Scientist: How does a small protein fit a site where aromatic and aliphatic side chains lie among carboxylates and histidines? Covering greasy surface usually pays, but taking water away from a charge has a cost. The target is a mycothiol-dependent maleylpyruvate isomerase metal-binding domain-containing protein from Actinomycetes.

Target sequence: MDLIQAHGLAMTEFDRRVRAIAPEQWVLGTPCREWSVRDLVGHLVYEQLWAPELLAGCTVKQVGDRFDHDNLGDDPLVSWVVAAAAAREAWLEPDALSKSVSVSWGSIDAEEYCWQMTTDLAVHAWDLARSIGADERLDPDLASTVLAYVERNIGEWGETSMFDSPVPVAPDADAQTRLIGLLGRKP

Starting minibinder: SSVKYYLKKGGFFFFLFDIFIRKYASKEELKEVKKELEKLLEKYKNDPEKKEQIENAIEDVEELIKKRQ

Predicted structure:
């Protein structure tokens, strides 16, 4: 599966769970211990708002604190839909993955940025589904694609004290179970 | 958070972490990030380009610490 296709699937997986949140569920806890459902969706909106800016050539310092407020407002679903659409449009621009984006202390390949976004969307789609009692199954090809990316990088990530320890899974577990366990969550 | 920072191939693969700590990290969490960056600085002390990048990151985190209440 190519990366732009994986990003689209990850966004769809998160989007359909956002649509499924009942009004009383926004206050529920999530597998991200410090976050309610509203906090989790707010975090993803925040990430989407950055994508058009960085892909247009703005630096993290130039954007500054522009998004350091409540980006959900009175209609969280609309705020998600608008931010997600703008971010997806930016990724669909020709040659988007060929760019470099400027972060606080240098530049990273836009391709790597897209992998991180795709991973975060997919894993948080699972977190959201778990929180609201929705269907937790991700697209199996998406799960396999994201798992392969995480496995290539987890050695470097595990060198810091900032990762949760991997949760053991059965040797014959499917890609999604392996992915969720590898990122410190109980499947 | 579900994603934490790390380094890759002369650039740093923690974009999500970069924007995350700017909005969400407490002063104490920023001090922890600085400690991790100082460990990375020692690891890459003989790589001038990575050393400079890590030094710039530490300076940025120090500025965030000063601003954080």

Colleague: The structures and outcomes here are all predictions, with no measured affinities behind them.

Scientist: What does F to V at position 12 of the binder do?

Colleague: Predicted binding is about the same, so the start remains the working design. In this loop, phenylalanine has no steady partner, while valine meets target W105 and makes a backbone hydrogen bond to it. Elsewhere, binder D60 loses its salt bridge to target K61.

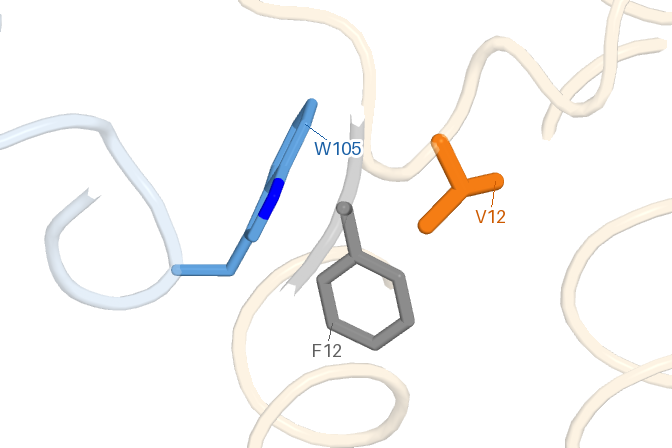
F to V at position 12 near target W105, with the old side chain gray, the new one orange and the target blue. These views use one predicted model apiece and draw its polar contacts as dashes; the text counts only contacts that most of the models share.

Scientist: And F to V at position 15?

Colleague: Predicted affinity increases, and this mutant becomes the working design. In helix 2, valine gives up target L54 but keeps V103, I108, Y113 and the backbone hydrogen bond to Q116. A smaller hydrophobic group may fit this patch more comfortably, even though some contacts elsewhere disappear.

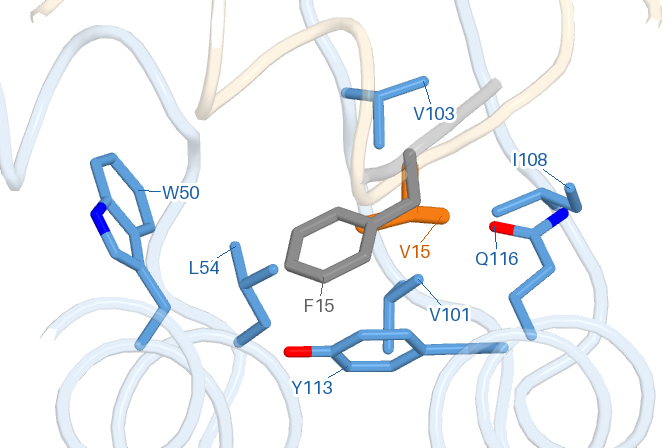
F to V at position 15, with target L54, V103, I108 and Y113.

Scientist: What about Y to F at position 6?

Colleague: The predicted effect is neutral, and tyrosine stays. From helix 1 it hydrogen-bonds to target H43, E47 and D120, whereas phenylalanine, lacking the hydroxyl, holds no lasting contact. The contacts don't explain why that loss is tolerated.

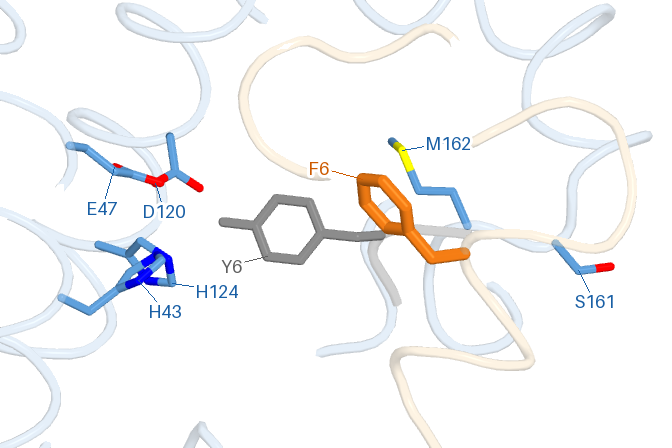
Y to F at position 6, with target H43, E47 and D120.

Scientist: Suppose K to G at position 8 comes with I to L at position 19.

Colleague: The pair is about level by the score and is not kept. In helix 1, lysine lies against target W157 and G158, while glycine only grazes F163 and D164. In helix 2, leucine retains target W50 and the backbone hydrogen bond to Y46, but loses isoleucine's packing against Y46 and E47.

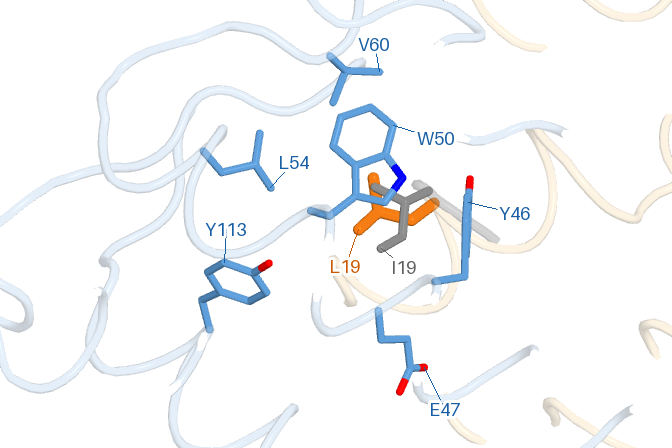
I to L at position 19, with target Y46, E47 and W50.

Scientist: How about L to M at position 16 with K to I at position 23?

Colleague: Predicted binding is far weaker, so both helix 2 changes are dropped. Leucine sits against target E47, Q116, M117 and D120. Lysine lies along target Y46 and D68 and hydrogen-bonds to the backbone of F67 and H69. Isoleucine's side chain cannot make those bonds, but the mutant cannot be placed reliably, and neither change can be blamed alone.

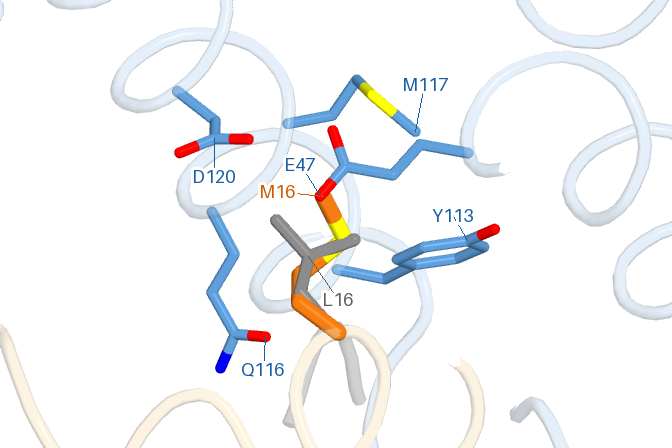
L to M at position 16, with target E47, Q116 and D120.

Scientist: What happens with R to M at position 22?

Colleague: It is strongly disfavored by the calculation, and arginine stays. This helix 2 arginine touches target V60, while methionine reaches W50 and G64 as well, so the contacts don't account for the drop. Arginine's charge or hydrogen-bonding ability may matter.

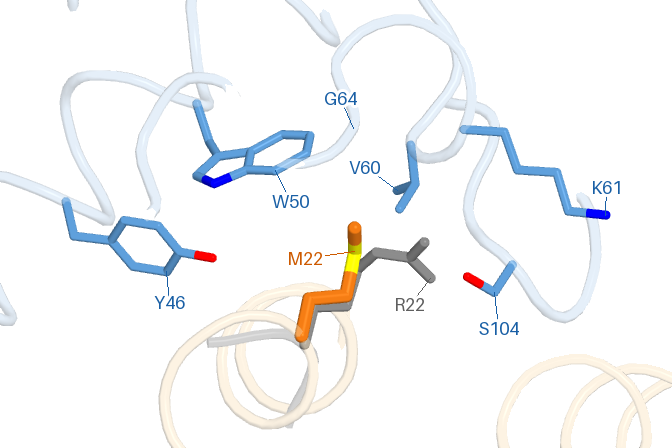
R to M at position 22, with target W50, V60 and G64.

Scientist: And L to I at position 16?

Colleague: Predicted affinity hardly moves, so leucine remains. Isoleucine keeps target E47 and D120 but lets go of Q116 and M117, while binder Y5 picks up target F163. The position seems to tolerate different branching at the same size.

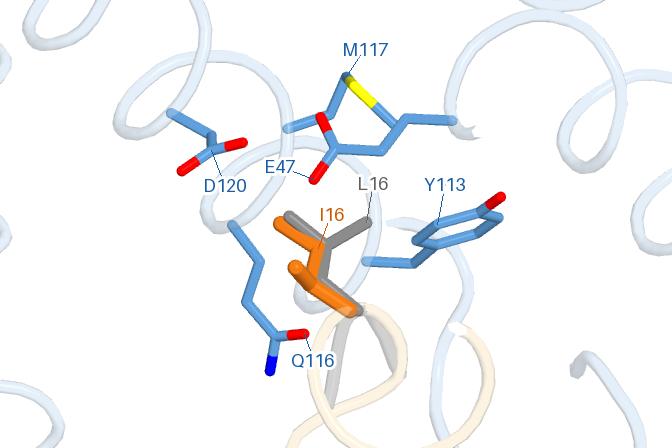
L to I at position 16, with target E47, M117 and D120.

Scientist: What of I to F at position 19 plus R to V at position 22?

Colleague: The predicted effect is strongly negative, and neither is kept. Isoleucine normally nestles among target Y46, E47 and W50, with arginine against V60, but the mutant has no dependable bound arrangement. Losing arginine could be enough, given the methionine result, so phenylalanine's share is unknown.

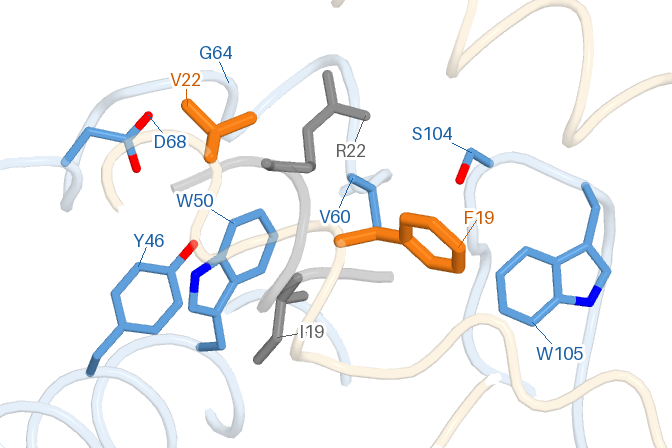
I to F at position 19 and R to V at position 22, overlaid on the working design's pose near target Y46, W50 and V60.

Scientist: How does L to Y at position 16 fare with D to L at position 18?

Colleague: Predicted affinity decreases, and the working design stands. Tyrosine adds target Y113 and a backbone hydrogen bond to Q116. Nearby in helix 2, leucine trades aspartate's hydrogen bonds to target S104 for nonpolar contact with V103 and W105. The binder shifts, separating its V15 from target V103 and its I19 from target E47. Either added bulk or lost hydrogen bonds could be responsible.

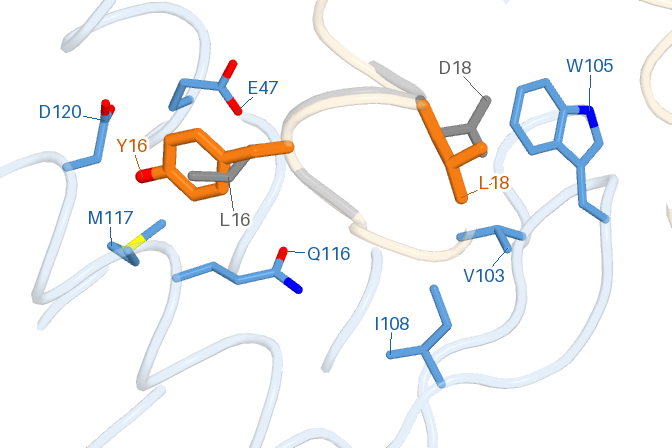
L to Y at position 16 and D to L at position 18, with target V103, W105 and Q116.

Scientist: And F to S at position 14 with D to S at position 60?

Colleague: The pair is favored by the calculation, and both join the working design. Loop position 14 still contacts target Q116, while position 60 in helix 4 loosens its contact with target S104. Binder Y5 gains a hydrogen bond to target D120 and contact with H124, and binder Y6 settles against D120. Helix 1 may seat better, though neither change is isolated.

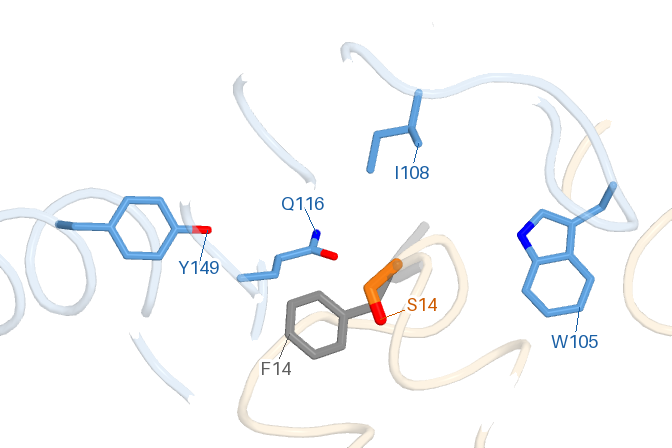
F to S at position 14, with target W105, I108 and Q116.

Scientist: What does L to W at position 7 do?

Colleague: It ties roughly by the score, so leucine stays. This helix 1 position switches from target M162 to F163. Binder K50 gains a salt bridge to target E156, and binder S60 replaces R22 in hydrogen-bonding to target S104.

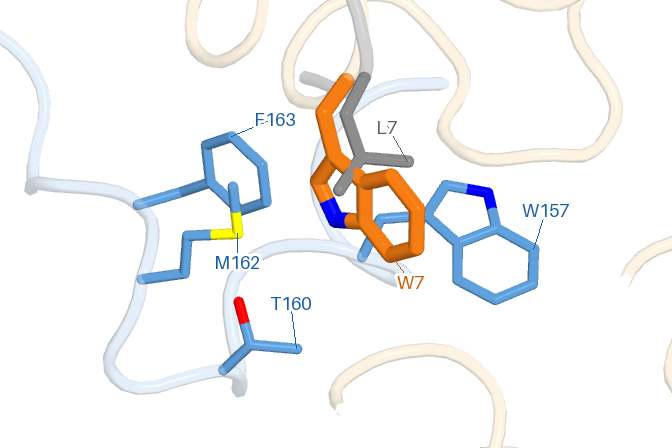
L to W at position 7, with target M162 and F163.

Scientist: Take Y to M at position 5 with Q to I at position 53.

Colleague: Predicted binding is similar, and neither is carried forward. Methionine moves to target C32 and W35, abandoning tyrosine's contacts with H124 and R185 and its hydrogen bond to D120. In helix 4, isoleucine rests on target W105 and W157, where glutamine only skims W105. Gains and losses may cancel.

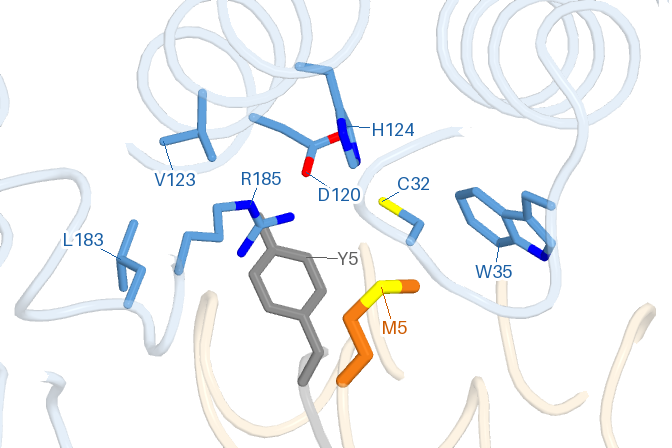
Y to M at position 5, with target C32, W35, D120 and H124.

Scientist: What about S to A at position 14?

Colleague: The calculation has no real preference, so serine remains. Serine contacts target Q116, while alanine just brushes Q116 and W105. The hydroxyl appears dispensable.

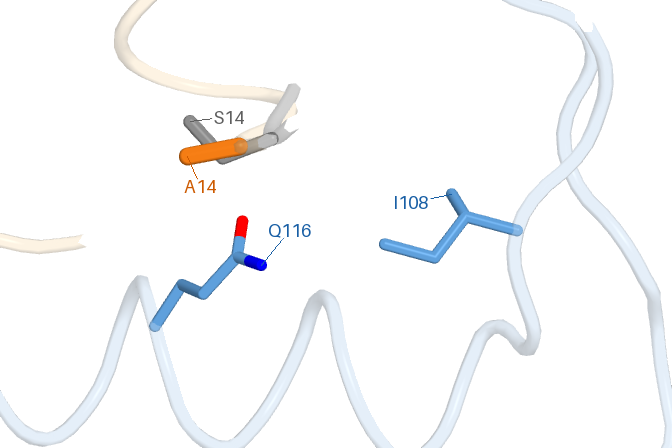
S to A at position 14, with target I108 and Q116.

Scientist: And K to L at position 9?

Colleague: Predicted binding is stronger, and leucine enters the working design. In helix 1, lysine contacts target T119 and forms a salt bridge with D120. Leucine forfeits the bridge, still touches both residues and adds Q116. Perhaps the ion pair does not repay the cost of stripping water from lysine.

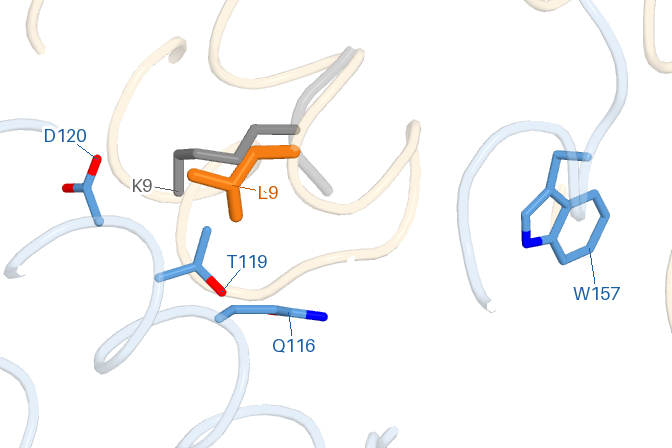
K to L at position 9, with target Q116, T119 and D120.

Scientist: How about K to M at position 43?

Colleague: Predicted affinity is essentially unchanged, and lysine stays. From helix 3, either side chain makes only glancing contact with target W157 and G158, which probably leaves little to gain.

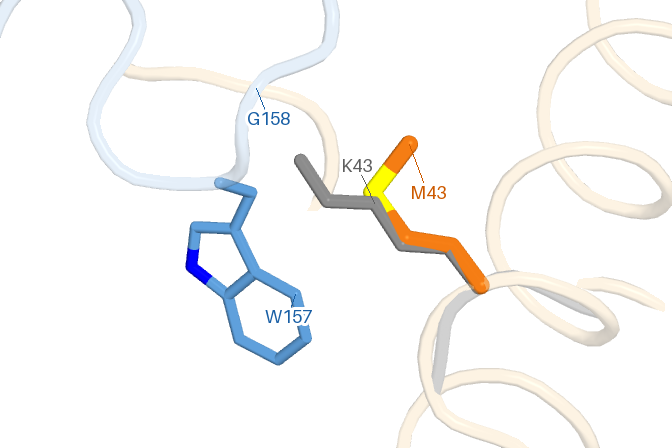
K to M at position 43, with target W157 and G158.

Scientist: What of S to Y at position 14 with Q to K at position 53?

Colleague: That mutant is inferior by the score and is set aside. Tyrosine presses against target Q116, which serine now only brushes, and position 53 moves from target W157 to W105. Binder L9 loses Q116, so the ring may be displacing it, although the lysine could also contribute.

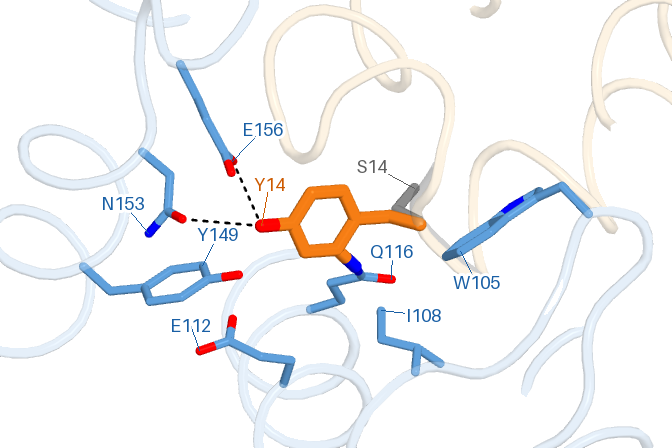
S to Y at position 14, with target W105, I108 and Q116.

Scientist: Which design comes out best overall?

Colleague: The one combining F to V at position 15, F to S at position 14, D to S at position 60 and K to L at position 9. Its predicted binding is far stronger than the start's, and its interface is modelled with confidence.

Final sequence: SSVKYYLKLGGFFSVLFDIFIRKYASKEELKEVKKELEKLLEKYKNDPEKKEQIENAIESVEELIKKRQ

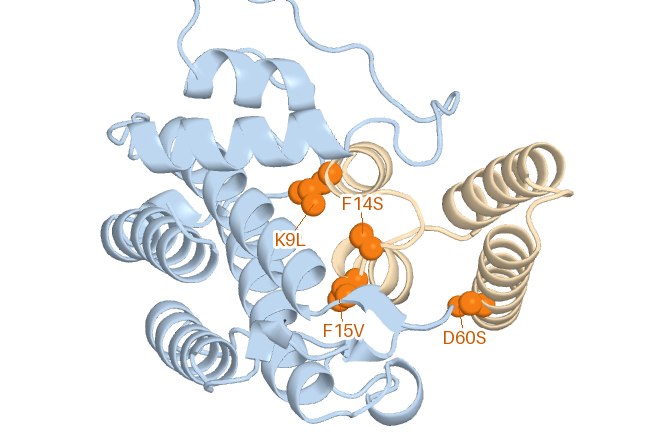
The final complex, with the target pale blue, the binder pale orange and side chains that differ from the start as orange spheres.

Scientist: So what does this target want from a binder?

Colleague: The predictions favor moderately sized aliphatic side chains on helices 1 and 2: binder L9 beside target T119 and D120, V15 against target V103 and Y113, L16 against target E47 and M117, and I19 against target Y46 and W50. Isoleucine also serves at position 16.

Polar groups accompany them. Binder Y5 and Y6 hydrogen-bond to target D120, though Y6 can spare its hydroxyl. Binder D18 bonds to target S104, and binder K23 to the target backbone at F67 and H69. Arginine at position 22 has the clearest case for being preserved. Helices 3 and 4 cover target M162, W157 and W105.

The predictions argue against phenylalanine at binder position 15, lysine at 9 and a hydrophobic replacement at 22. Less certainly, because the evidence comes from paired changes, they favor keeping position 14 small and avoiding nonpolar side chains at 18 and 23.